Scientist: The target is the THUMP domain of a probable tRNA sulfurtransferase from Lacticaseibacillus casei: DQVMARLSQVFGIQNFSPSIAVEKDMDKVHAVALQLMNETAPKGISYKVNTRRSDHDFALDTNAMNLDLGDYLTDKRPDLVVKMHQPDMILRVEVRREAIYLSTKT

The starting nanobody is: ELQLVESGGGLVQAGGSLTVSCAASGFTISDYYMHWSRQAPGKERELVATIFRRGITNYADTVKGRFTISRDNAKNTLYLQMNSLKPEDTAMYYCARIDITNPTKYYWGQGTQVTVSG

How does it sit?

Colleague: CDR1 and CDR2 meet a helix where the target's L67 lies beside the acidic D68, D71 and D75. CDR3 reaches the target's loops around D25 and A59. Numbering is sequential along each chain. All structures and outcomes here are computed, with no confirmation by experiment.

Scientist: Take I56V in CDR2, where isoleucine rests against the target's L67 and D71. Is predicted binding up, down or flat?

Colleague: Down, so the start remains our template. The mutant has no reliable pose, but valine may be too short to reach the helix.

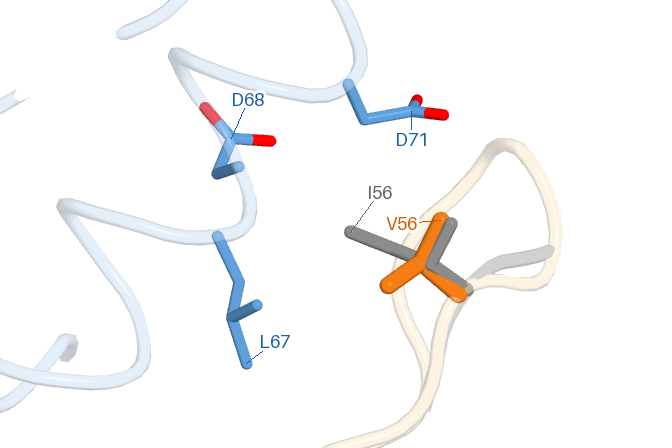
I56V beside target L67, D68 and D71, with the old side chain gray, the new one orange and target residues blue. In every panel, a dashed line is a polar contact in that particular model; only those that persist from model to model count as bonds in the text.

Scientist: In CDR1, Y33 touches target L60 and D68 and hydrogen-bonds to the latter. Evaluate Y33L: better binder, worse or equivalent?

Colleague: A worse binder, by prediction, and its placement is uncertain. Leucine lacks both ring and hydroxyl, and either loss could matter.

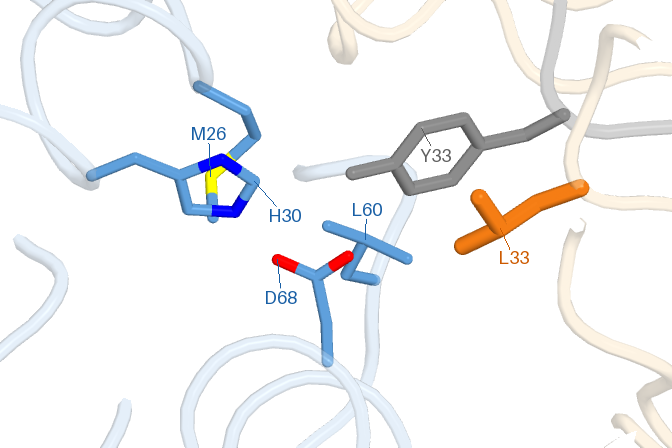
Y33L with target M26, H30, L60 and D68.

Scientist: F52 in CDR2 lies against target A64, L67 and D68. Is binding impaired by F52Y?

Colleague: Yes, predicted binding is impaired. No dependable pose emerges; perhaps the added hydroxyl crowds a snug site.

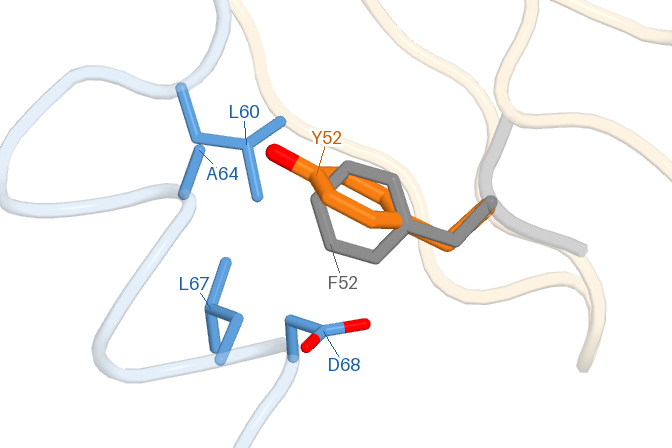
F52Y among target L60, A64, L67 and D68.

Scientist: T104 in CDR3 makes no consistent contact. What is the net effect of T104N?

Colleague: A net gain in predicted binding, so this becomes the template. Asparagine hydrogen-bonds to target D55 and the D57 backbone, and leans on F58. Its amide probably reaches partners that threonine cannot.

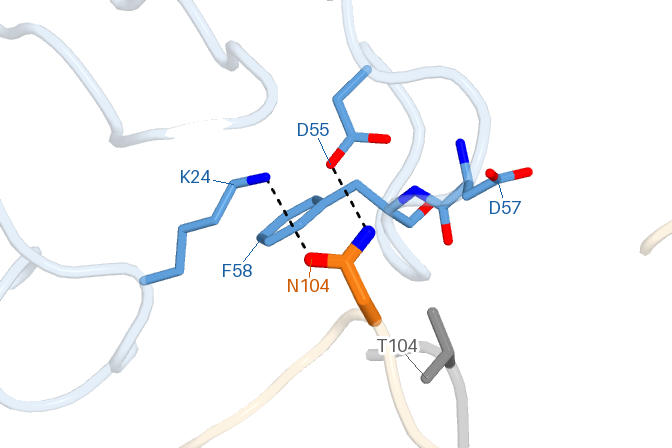
T104N near target K24, D55, D57 and F58.

Scientist: Back to the binder's I56, against target L67 and D71. Up, down or flat for I56L?

Colleague: Flat in the prediction, so isoleucine stays. Leucine keeps both contacts, though the binder's R54 stops packing against D71. Given valine's result, size seems to matter more than branching.

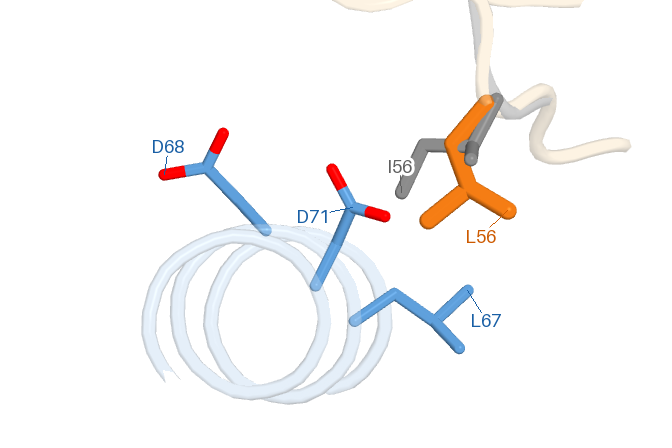
I56L alongside target L67, D68 and D71.

Scientist: R54 in CDR2 lies along target D71 and D75, forming salt bridges with both. Is R54N better, worse or equivalent?

Colleague: A far worse binder, as modelled, and it cannot be placed reliably. A short, neutral amide presumably cannot replace arginine's pairing with those carboxylates.

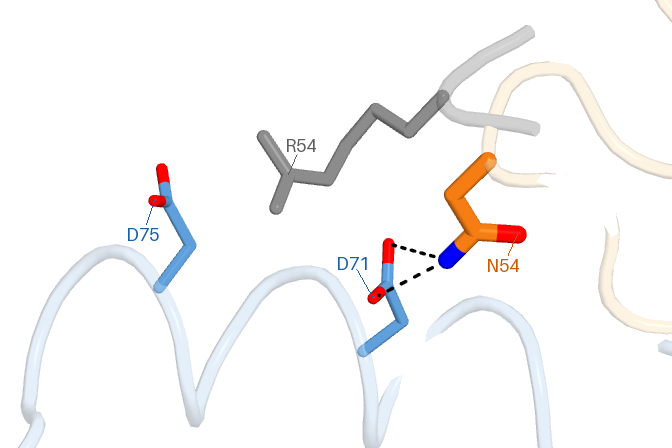
R54N with target D71 and D75.

Scientist: T101 in CDR3 touches target D25. Does T101K impair binding?

Colleague: Not at all; predicted binding is enhanced, and the template takes this mutation. Lysine keeps the contact and adds a salt bridge to D25, the likely source of the gain.

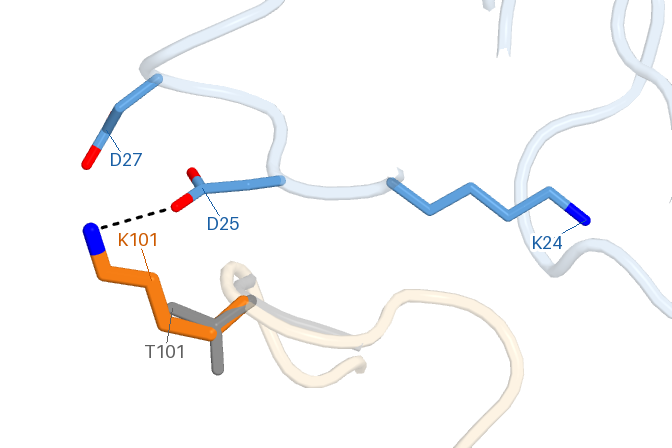
T101K near target K24, D25 and D27.

Scientist: The binder's F52 still meets target A64, L67 and D68. What is the net effect of F52Y on this template?

Colleague: A large net loss in predicted binding, again without a trustworthy pose. The CDR3 gains apparently cannot offset a poorly accommodated hydroxyl.

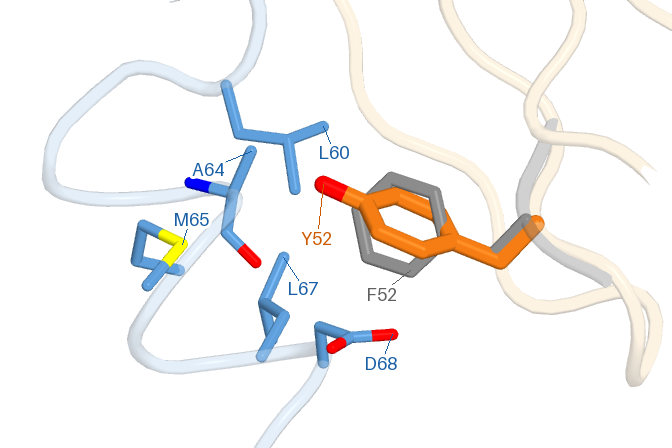
F52Y laid onto the earlier design's pose, with target L60, A64, M65, L67 and D68.

Scientist: The binder's N104 now hydrogen-bonds to target K24, D55 and the D57 backbone, and touches F58. Does N104F send binding up, down or leave it flat?

Colleague: Sharply down, the prediction says, with no settled pose. Phenylalanine's side chain cannot make those hydrogen bonds, and its bulk may fit poorly.

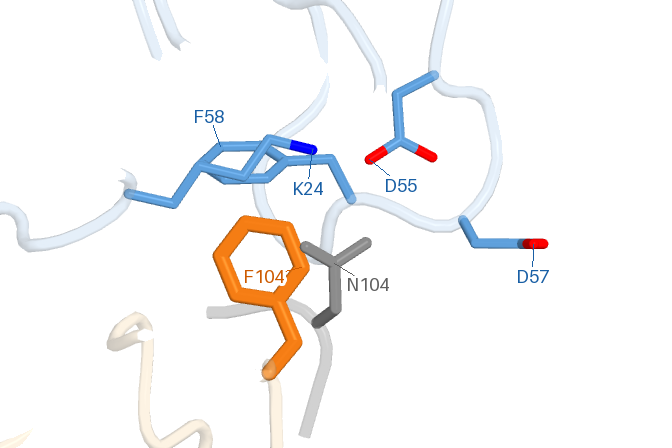
N104F laid onto the earlier design's pose, with target K24, D55, D57 and F58.

Scientist: Evaluate F52L, replacing the ring that sits on target A64, L67 and D68. Better, worse or equivalent?

Colleague: A better predicted binder, and the new template. Leucine keeps L67 and D68, while the binder's N58 picks up A64 and a hydrogen bond to target D61. A smaller side chain may let CDR2 settle closer, which would also fit tyrosine's results.

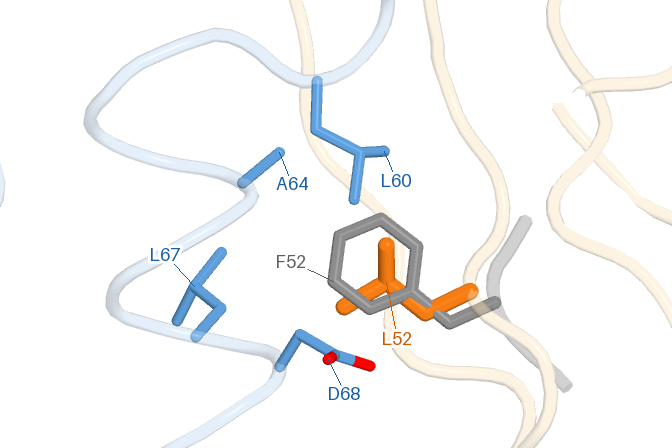
F52L among target L60, A64, L67 and D68.

Scientist: The binder's K101 touches target D25 and forms a salt bridge with it. Is binding impaired by K101L?

Colleague: Yes, severely, in the prediction. Leucine still touches D25 but cannot pair with its charge, probably the main cost. Elsewhere, binder I100 gains contact with target L60 but loses its backbone hydrogen bond to M26, and binder N58 and P103 lose contact with target A64 and K24, respectively.

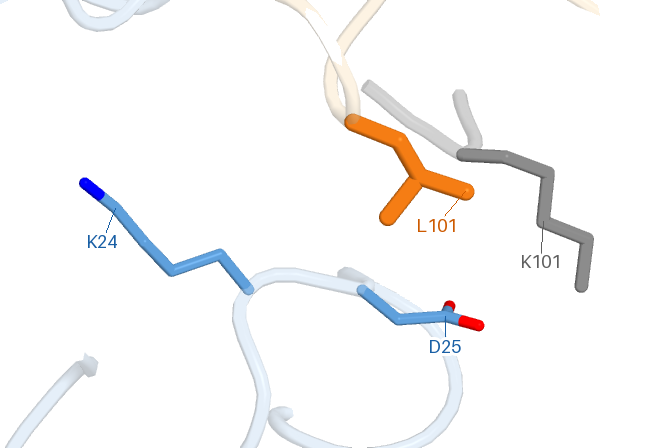
K101L near target K24 and D25, with the old binder laid onto the new pose.

Scientist: Y106 in CDR3 rests on target A59. What is the net effect of Y106R?

Colleague: A large net gain in computed binding, so it joins the template. Arginine keeps A59 and engages target D57 through a salt bridge and a hydrogen bond to its backbone. The binder's N104 loses its own bond to that backbone, but the charge pairing seems to outweigh this.

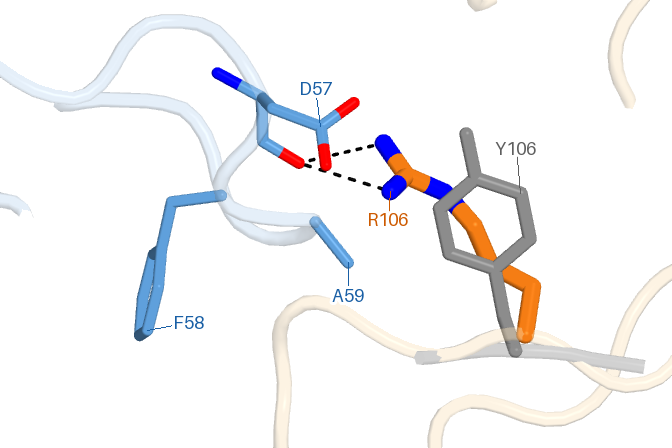
Y106R beside target D57, F58 and A59.

Scientist: I98 in CDR3 now contacts target A59 and L60. Up, down or flat for I98M?

Colleague: Down, as modelled. Methionine keeps both contacts, and binder R106 even gains a hydrogen bond to the target's F58 backbone, so the contacts don't explain the loss.

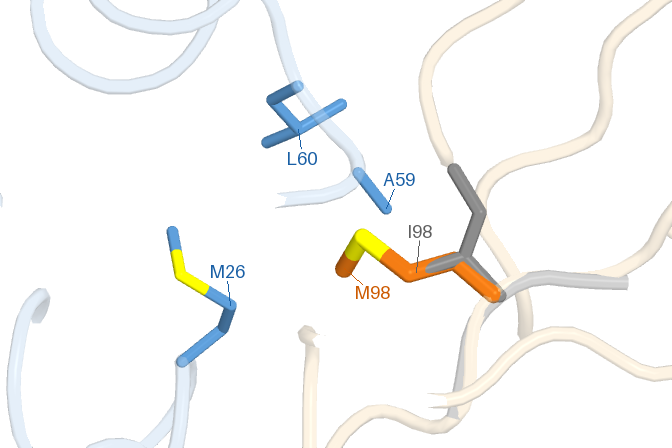
I98M with target M26, A59 and L60.

Scientist: R54W replaces the arginine bridging to target D71 and D75. Is that mutant better, worse or equivalent?

Colleague: It is expected to bind worse. Tryptophan only grazes D71, and the salt bridges are gone, suggesting that bulk cannot stand in for charge.

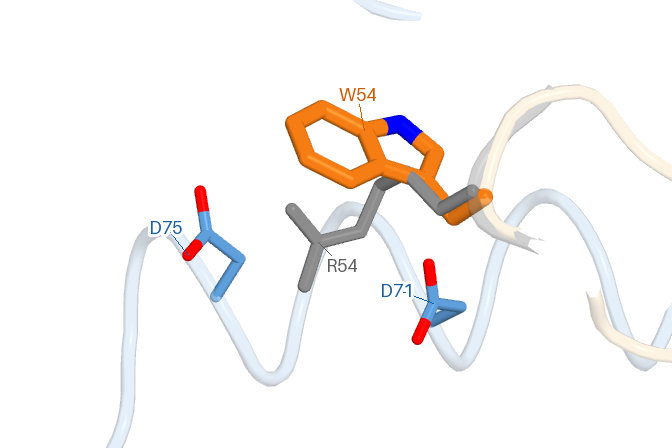
R54W beside target D71 and D75.

Scientist: The binder's Y33 now touches target M26, L60 and D68, still hydrogen-bonding to D68. Does Y33F impair binding?

Colleague: Yes, modelled binding is impaired. The ring keeps its neighbours but the hydrogen bond disappears. That points to the hydroxyl, which leucine also lacks.

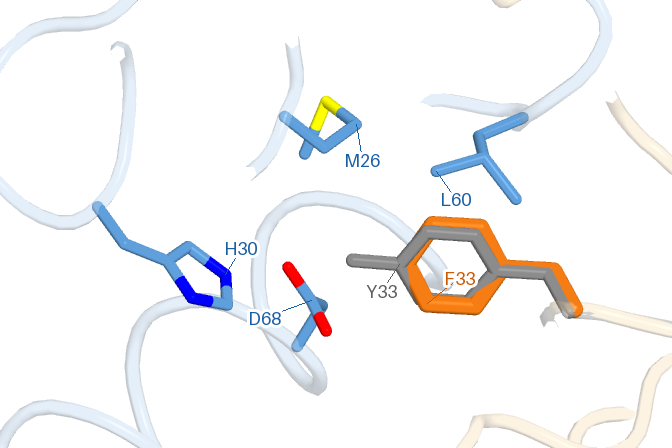
Y33F among target M26, H30, L60 and D68.

Scientist: What is the net effect of R54Y, at the arginine paired with target D71 and D75?

Colleague: A net loss in predicted binding, so arginine stays. Tyrosine merely brushes D71. As with asparagine and tryptophan, the missing positive charge is the likely cause.

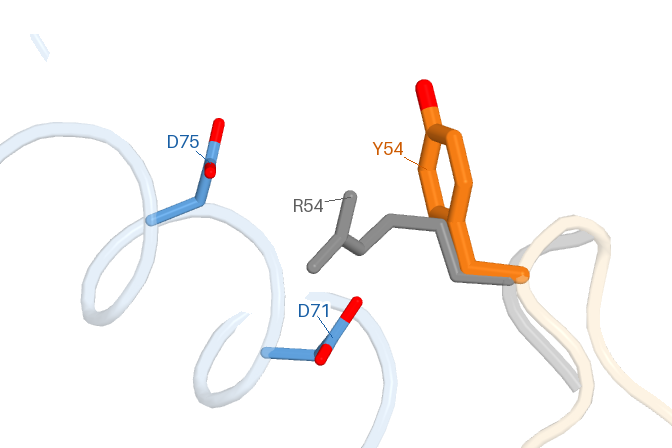
R54Y near target D71 and D75.

Scientist: Which design ranks best overall?

Colleague: The one carrying F52L, T101K, T104N and Y106R. It has a confidently modelled interface and is predicted to bind far better than the start: ELQLVESGGGLVQAGGSLTVSCAASGFTISDYYMHWSRQAPGKERELVATILRRGITNYADTVKGRFTISRDNAKNTLYLQMNSLKPEDTAMYYCARIDIKNPNKRYWGQGTQVTVSG

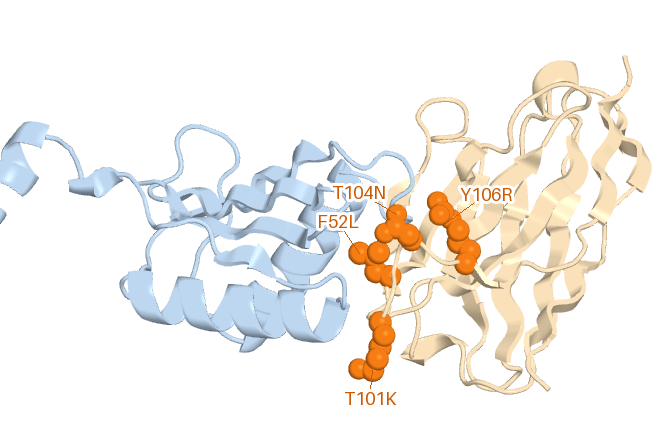
The whole final complex, target pale blue and binder pale orange, with side chains that differ from the start as orange spheres.

Scientist: So what does this target want from a binder?

Colleague: The predictions favor long, positive side chains facing its aspartates: binder R54 against D71 and D75, K101 against D25, and R106 against D57. They also favor well-placed hydrogen bonds, from binder Y33 to target D68 and from binder N104 to target K24 and D55.

For packing, they favor medium-sized aliphatic residues on the binder: leucine at 52, isoleucine or leucine at 56, and isoleucine over methionine at 98. The binder's R53, N58, I100 and P103 also make contacts, but no mutant tests them.

They disfavor neutral residues at the salt bridges, tyrosine at 52, valine at 56, phenylalanine at 104, and removing the hydroxyl at 33.